# Antibody Fv variants against a Vibrio HTH domain-containing protein

Target, an HTH domain-containing protein from Vibrio: MSNLFLSENRSQYLKSLFPELTDKQFNCLFYYSLGFPSEKIAKIVGCSNKTIRNQIQILKEKLSLHTSSDLRIIFLIRVITPREDHA

Starting Fv, numbered sequentially along the heavy (H:) and light (L:) chains: VH: EVQLVQSGAEVKKPGESLKISCKGSGYNFTDDDIGWVRQMPGKGLEWMGVIDPSDSDARYSPSFQGQVTISADKSISTAYLQWSSLKASDTAMYYCARRRVYFPGFKPNHGMDVWGKGTTVTVSS VL: QSVLTQPPSASGTPGQRVTISCSGSSSNIGGNDVYWYQQLPGTAPKLFIYRNNKRPSGVPDRFSGSKSGTSASLAISGLRSEDEADYYCAAFDSSLIRLVFGTGTKVTVL

Computed backbone of the complex, before any changes:
């Protein structure tokens, strides 16, 4: 079970794949991409359903996406696609 | 350093309105929640409510719903607690406190890590 | 509004170990992290323990937290006069969808 939780260094690496997002926006994307509906995220975090729905809308805008399911796809693609490094 | 600076002590009469403030500095104000906590004289801590300054969405304990208004102005990094008509029973210390929404590693946080020094509100004839 | 129960007081002499219990339910302590706050006389609360047993920077290591079932405990080993304060536990309550505080414990150093 502990293998499913990420170290601080690994969570920072994943955040670096989404430089356009704030930490709060990225954490919302992470939970949403795990398959949690917005209502469940709100209960886990202790905020309103409206707050999570607003964050989902902001995520779509910042990532230039039309649908909420695209958020899960872009998250997966960036995570599994190796970063190009050095020139 | 992260700080929450609260407005000064207030002495009021029953029926008067009041708005007290909590200004955040040293962090991105819209990243984290601001909670309000009441402490009546000689009593414990009571959770009143919380606001997300990014969208001004506030939630209240049932005991405080309809009794106070929690608001924020993110352009000046300030949250507010407001009464339209004070009662003598509103005499208390009022704290604001920051709640970081997440720990590193994607774990949700529900605790409050930085507290203002409090605003004393006294309501008497 | 408080749903977490603490003893009203606890005391010890300098150098002793003092423990403070915090009793809750399956909807709060049983499923969620516990926080502890110290409130020195005339001052705001300060976070002393988070995630059941972790200390923020600047909190002495003589303060430790633990959790078992629906109960939590704060221990102060090597009690000092500056530890005389009120101590509050807190936990998120999944049924209320908010943080709840304990009733508070006054620690006296004899």

All structures and outcomes here are computed predictions, with no binding measured.

## 1. H:Asp31 and H:Asp52

Checked in silico, H:aspartate 31 to glutamate with H:aspartate 52 to glycine looks like a downgrade. H:Glu31, like the aspartate, only grazes the target. Glycine removes the CDR-H2 salt bridge between H:Asp52 and target Lys24, the likelier cost.

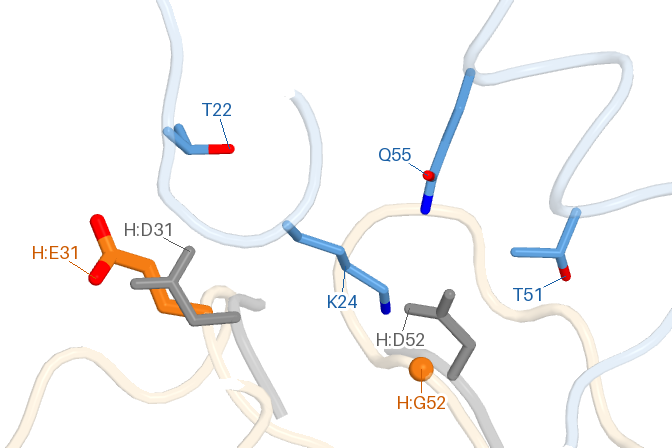
H:Asp31 to glutamate and H:Asp52 to glycine near target Thr22 and Lys24, with old side chains gray, new ones orange and target residues blue. Each close-up shows one of several predicted models, with close polar atoms joined by dashes; the text follows the consensus of the predictions, so the two can differ.

## 2. H:Asp52 and H:His110

With H:aspartate 52 to arginine and H:histidine 110 to phenylalanine, predicted recognition is far poorer than in the working design. No reliable pose emerges. Arginine may repel target Lys24, while phenylalanine cannot reproduce the histidine's hydrogen bond to the target Ile44 backbone.

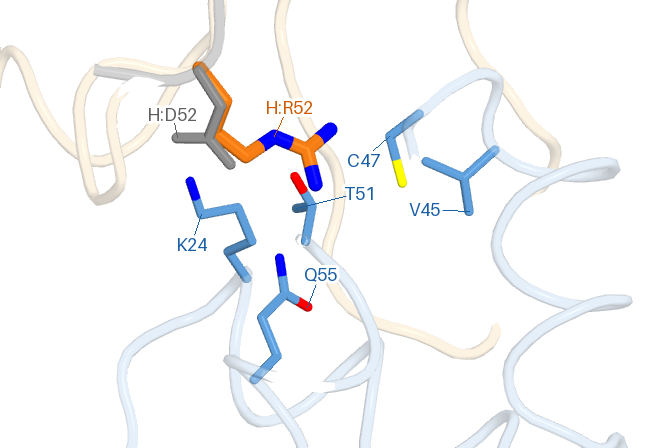
H:Asp52 to arginine, overlaid on the earlier pose near target Lys24 and Thr51.

## 3. H:Val101, H:Tyr102 and H:His110

Mutating H:valine 101 to histidine, H:tyrosine 102 to glutamine and H:histidine 110 to asparagine is predicted to be very harmful to binding. Placement of these CDR-H3 residues becomes uncertain. Losing the tyrosine ring, which lies against target Lys24, Asn27, Tyr31 and Val45, may contribute.

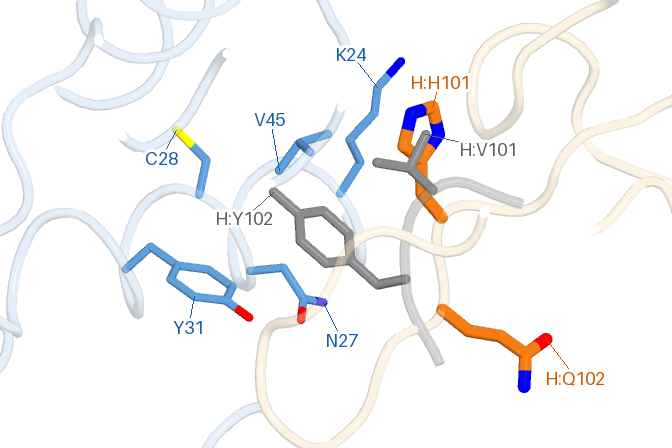
H:Tyr102 to glutamine and H:Val101 to histidine, overlaid on the earlier pose near target Lys24, Asn27 and Tyr31.

## 4. H:His110, L:Phe92 and L:Ile97

The variant combining H:histidine 110 to phenylalanine, L:phenylalanine 92 to arginine and L:isoleucine 97 to aspartate shows essentially unchanged predicted binding and is not adopted. H:Phe110 trades a hydrogen bond for packing on target Val45 and Gly46. L:Arg92 gives up Gly46 to hydrogen-bond to the target Lys43 backbone, and L:Asp97 has no lasting contact. Tolerance of H:Phe110 here points toward H:Arg52 as the problem in variant 2.

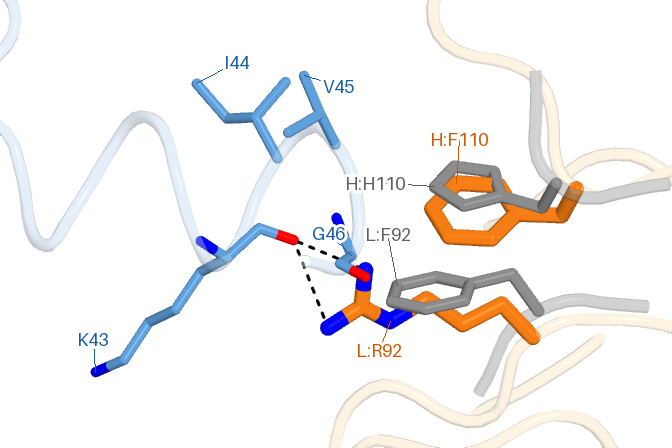
H:His110 to phenylalanine and L:Phe92 to arginine beside target Lys43 through Gly46.

## 5. H:Arg99 and H:Phe106

With H:arginine 99 to tyrosine and H:phenylalanine 106 to serine, modelled affinity sinks far below the working design. The pose is unresolved. H:Arg99 normally donates hydrogen bonds to the target backbone at Val45 and Gly46. H:Phe106 fills a largely hydrophobic patch including target Leu6, Leu14, Phe26 and Phe30, which serine is probably too small to cover.

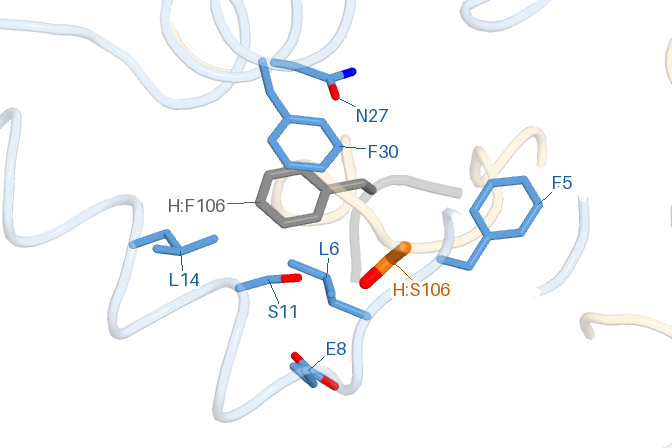
H:Phe106 to serine among target Leu6, Leu14 and Phe30.

## 6. H:Ser54, H:Arg99 and H:Phe106

With H:serine 54 to threonine, H:arginine 99 to lysine and H:phenylalanine 106 to aspartate, predicted binding ranks far below the working design. Again, no dependable complex forms. H:Ser54 is peripheral, so likelier causes are lysine's lack of a forked hydrogen-bonding group and a carboxylate facing the hydrophobic patch.

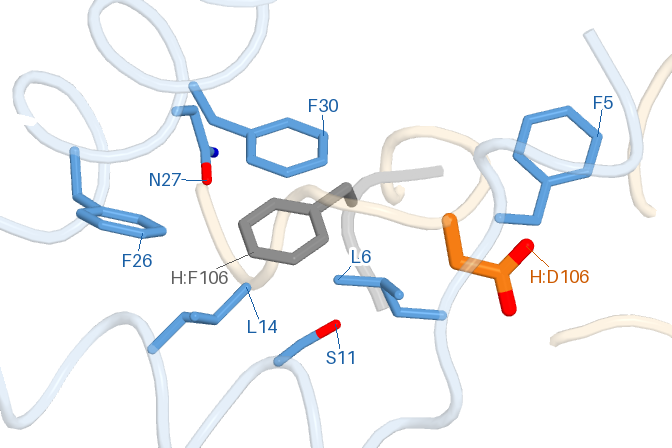
H:Phe106 to aspartate near target Leu6, Phe26 and Phe30.

## 7. H:His110 and L:Phe92

In silico, H:histidine 110 to lysine with L:phenylalanine 92 to glutamine looks like a large downgrade. The model cannot place this Fv confidently. Both original rings meet the target between Ile44 and Gly46, but variant 4 tolerates replacing both, so lost contacts alone do not explain the result.

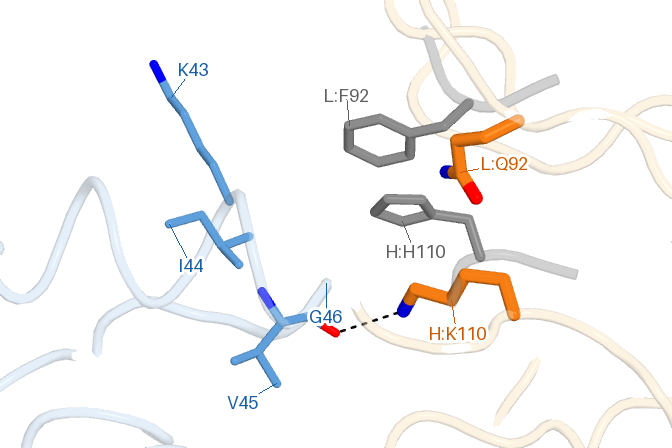
H:His110 to lysine and L:Phe92 to glutamine beside target Lys43 through Gly46.

## 8. H:Pro104 and H:Gly105

With H:proline 104 to leucine and H:glycine 105 to asparagine, computed recognition is poorer than in the working design. Both new residues touch target Glu8, but the glycine's backbone hydrogen bond to target Ser11 disappears. H:Tyr102 also leaves target Lys24, Asn27 and Tyr31. Replacing proline and glycine probably reshapes CDR-H3, and new packing by H:Val101 and H:Phe103 apparently fails to compensate.

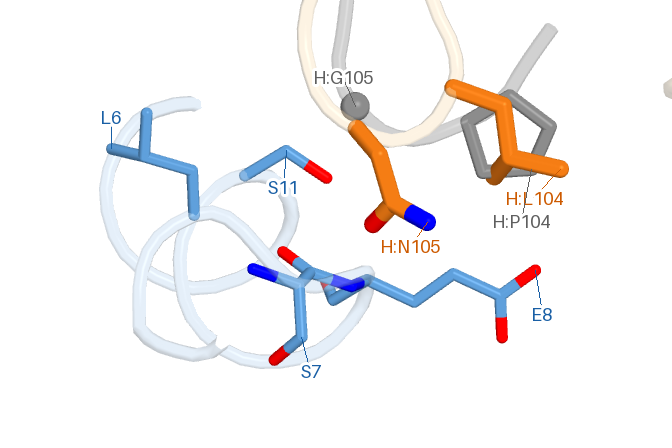
H:Gly105 to asparagine and H:Pro104 to leucine near target Glu8 and Ser11.

## 9. H:Asp55 and H:Pro108

For binding, H:aspartate 55 to glutamate with H:proline 108 to glutamate is predicted to be very harmful. No pose is trustworthy. The longer acid may overshoot the aspartate's hydrogen-bond partners, target Thr51 and Asn54. H:Glu108 puts charge where proline rests on target Tyr31 and Ile44.

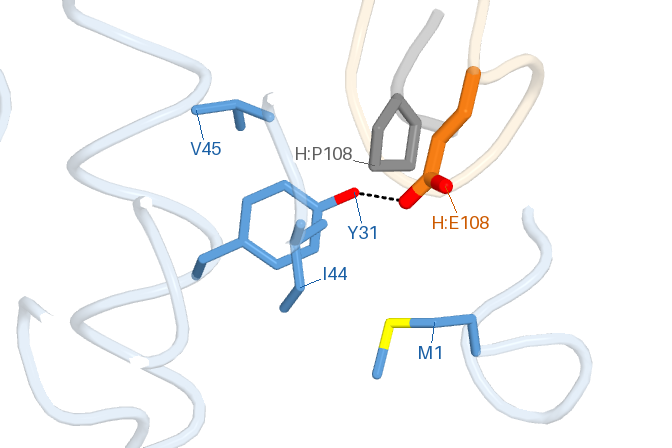
H:Pro108 to glutamate near target Tyr31 and Ile44.

## 10. H:Asp55 and H:Gly105

The variant carrying H:aspartate 55 to glutamine and H:glycine 105 to lysine shows sharply reduced predicted binding. Glutamine keeps the hydrogen bond to target Asn54 but loses that to Thr51, and lysine loses the bond to target Ser11. H:Arg59 and H:Arg99 both release the target Gly46 backbone, suggesting wider disruption despite a new salt bridge from H:Asp33 to target Lys24.

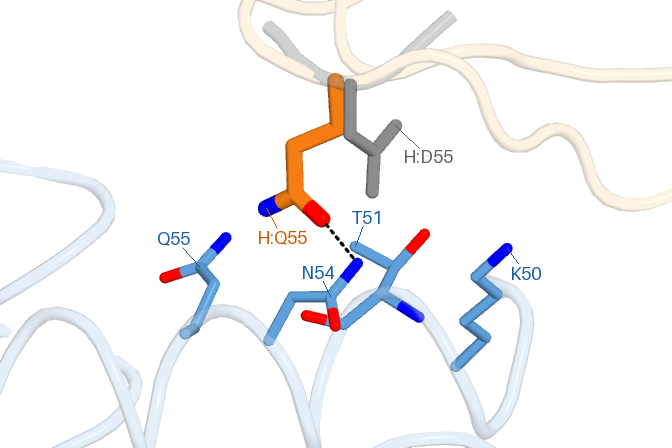
H:Asp55 to glutamine near target Thr51 and Asn54.

## 11. H:Asp57, H:Arg59 and H:Arg99

With H:aspartate 57 to histidine, H:arginine 59 to glutamine and H:arginine 99 to asparagine, expected affinity falls far below the working design. The binding mode is uncertain. The original residues hydrogen-bond to target Ser48 and Thr51 and to the Val45 and Gly46 backbone, so one network is probably disturbed at three points.

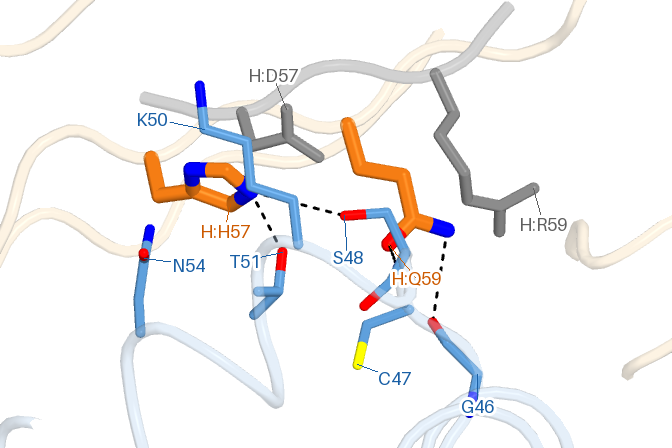
H:Asp57 to histidine and H:Arg59 to glutamine near target Gly46, Ser48 and Thr51.

## 12. H:Asp31, H:Ser54 and H:Asp55

With H:aspartate 31 to leucine, H:serine 54 to valine and H:aspartate 55 to serine, predicted binding ranks above the working design, which this variant replaces. Leucine turns a glancing contact into packing on target Thr22, while valine moves from brushing target Lys24 to brushing Asn54 and Ile58. Serine retains the hydrogen bond to target Thr51 and packs on it and Asn54. The pose shifts, with H:Asp33 gaining a salt bridge to target Lys24 and H:Tyr102 leaving that lysine. No single mutation can be credited.

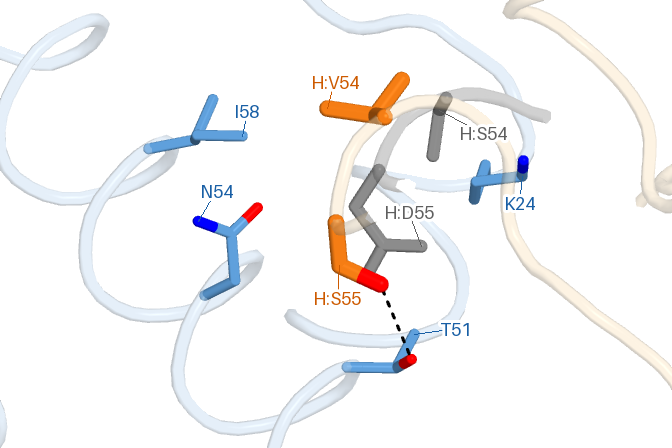
H:Asp55 to serine and H:Ser54 to valine near target Thr51, Asn54 and Ile58.

## 13. H:Arg59 and H:Phe106

Checked computationally, H:arginine 59 to tyrosine with H:phenylalanine 106 to histidine looks like an upgrade, and both are carried forward. Tyrosine packs on target Cys47 and Ser48, giving up arginine's hydrogen bond to the Cys47 backbone. In the shifted pose, H:Phe106 lies against target Met1, Phe30 and Leu34. Histidine exchanges that packing for a hydrogen bond to the target Leu6 backbone and preserves the main-chain bond to target Tyr31. A ring that also hydrogen-bonds may suit this site, although the mutations are not separated.

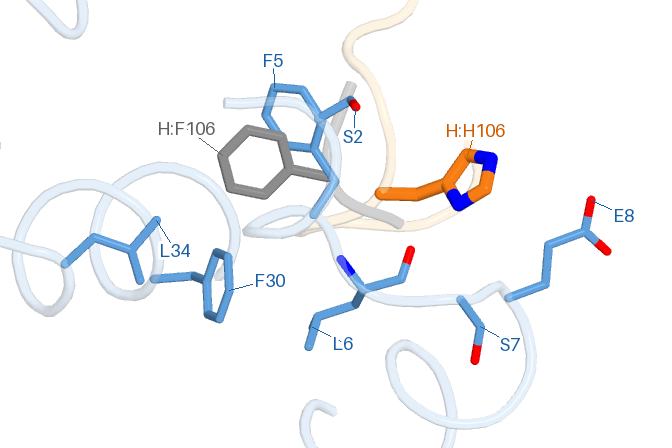
H:Phe106 to histidine near target Leu6, Phe30 and Leu34.

## 14. H:Asp57 and L:Arg51

With H:aspartate 57 to tyrosine and L:arginine 51 to isoleucine, predicted recognition roughly equals that of the working design, which is retained. Tyrosine loses the hydrogen bond to target Ser48 but keeps the Lys50 packing and main-chain bond to Thr51. In CDR-L2, isoleucine forfeits the salt bridge to target Glu8, but L:Lys54 takes it over, plausibly offsetting the loss.

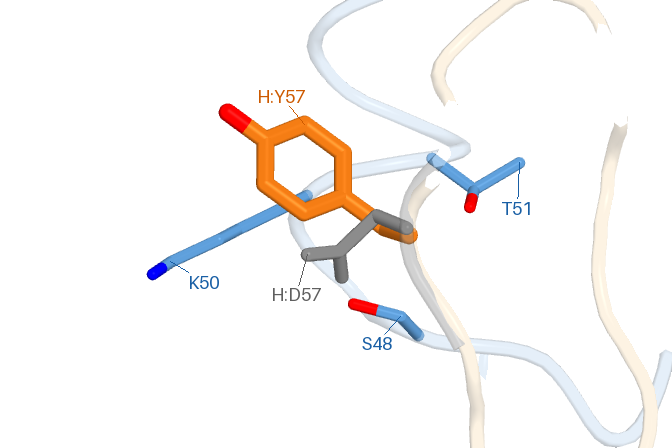
H:Asp57 to tyrosine near target Ser48, Lys50 and Thr51.

## 15. H:Pro104, H:His106 and L:Phe92

Combining H:proline 104 to histidine, H:histidine 106 to phenylalanine and L:phenylalanine 92 to serine is computed to be very harmful to binding. No convincing pose remains. Phenylalanine at H:106 is compatible with earlier poses, so suspicion falls more on losing the proline, now nestled against target Lys15, Asp23, Phe26 and Asn27, or the L:Phe92 ring on target Gly46.

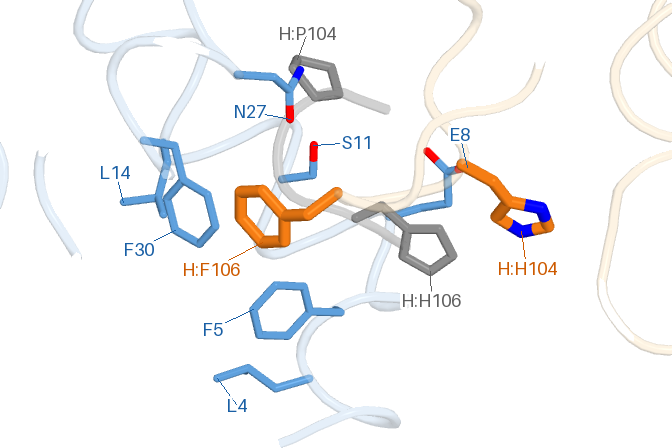
H:His106 to phenylalanine and H:Pro104 to histidine near target Ser11, Asn27 and Phe30.

## 16. H:Asp57, H:Tyr59 and H:Pro108

The variant with H:aspartate 57 to glutamate, H:tyrosine 59 to glutamine and H:proline 108 to arginine shows greatly reduced modelled binding. Its placement is unreliable. The first two mutations alter the residues facing target Ser48. The third introduces charge where proline contacts target Phe5 and Ile44, possibly repeating a problem of variant 9.

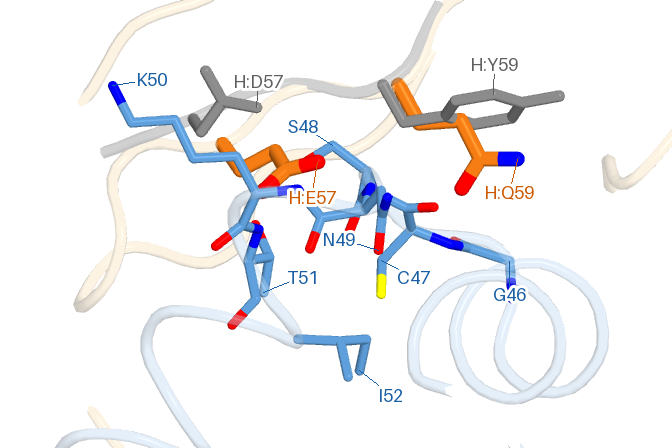
H:Asp57 to glutamate and H:Tyr59 to glutamine, overlaid on the earlier pose near target Cys47, Ser48 and Thr51.

## 17. H:Ser55, H:Phe103 and H:Pro104

With H:serine 55 to glutamine, H:phenylalanine 103 to tyrosine and H:proline 104 to alanine, predicted affinity drops far below the working design. Glutamine hydrogen-bonds to target Asn54 instead of Thr51, as in variant 10. Tyrosine moves off target Glu8 onto Lys15 and Asp23, which alanine vacates, and H:His106 loses its bond to the target Leu6 backbone. Many contacts persist, so they only partly explain the size of the drop.

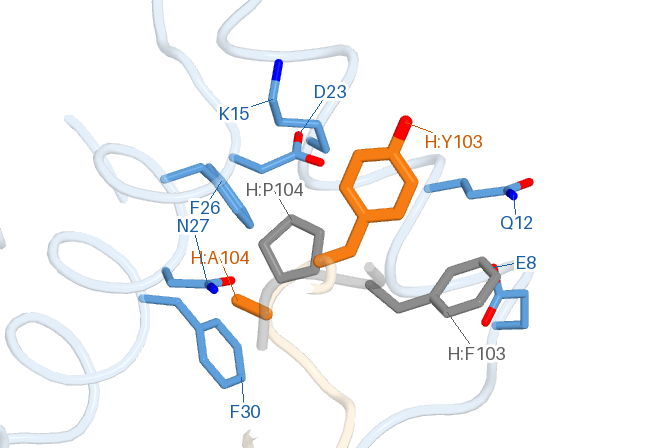
H:Pro104 to alanine and H:Phe103 to tyrosine near target Gln12, Lys15, Asp23 and Asn27.

## Final design and target preferences

The best design is variant 13, carrying H:Leu31, H:Val54, H:Ser55, H:Tyr59 and H:His106. Its predicted binding ranks far above the start, with a confidently modelled interface.

Final sequence: VH: EVQLVQSGAEVKKPGESLKISCKGSGYNFTLDDIGWVRQMPGKGLEWMGVIDPVSSDAYYSPSFQGQVTISADKSISTAYLQWSSLKASDTAMYYCARRRVYFPGHKPNHGMDVWGKGTTVTVSS VL: QSVLTQPPSASGTPGQRVTISCSGSSSNIGGNDVYWYQQLPGTAPKLFIYRNNKRPSGVPDRFSGSKSGTSASLAISGLRSEDEADYYCAAFDSSLIRLVFGTGTKVTVL

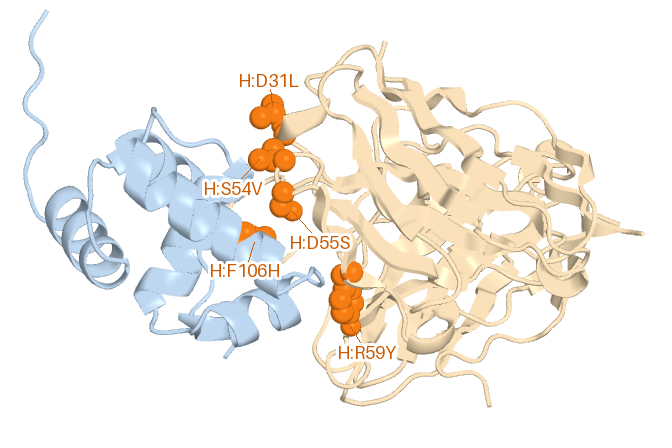
The final complex, with the target pale blue, the binder pale orange and side chains differing from the start as orange spheres.

Although every mutation is assessed in combination, the predictions favor acids at H:33 and H:52 for target Lys24, and a short hydrogen-bonding residue at H:55 for target Thr51. The best-ranked design adds leucine at H:31 against target Thr22 and tyrosine at H:59 over target Cys47 and Ser48. In CDR-H3, they favor H:Arg99 for the target Val45 and Gly46 backbone, a ring at H:106, and retention of H:Pro104, H:Gly105 and H:Pro108. Target Glu8 appears to accept either of two basic light-chain partners, while H:57, H:110 and L:92 tolerate only some replacements.

The predictions disfavor variants that remove the H:52 acid, lengthen H:55, replace H:Arg99, put a small polar residue at H:106, place charge at H:108, or alter the proline and glycine at H:104 and H:105.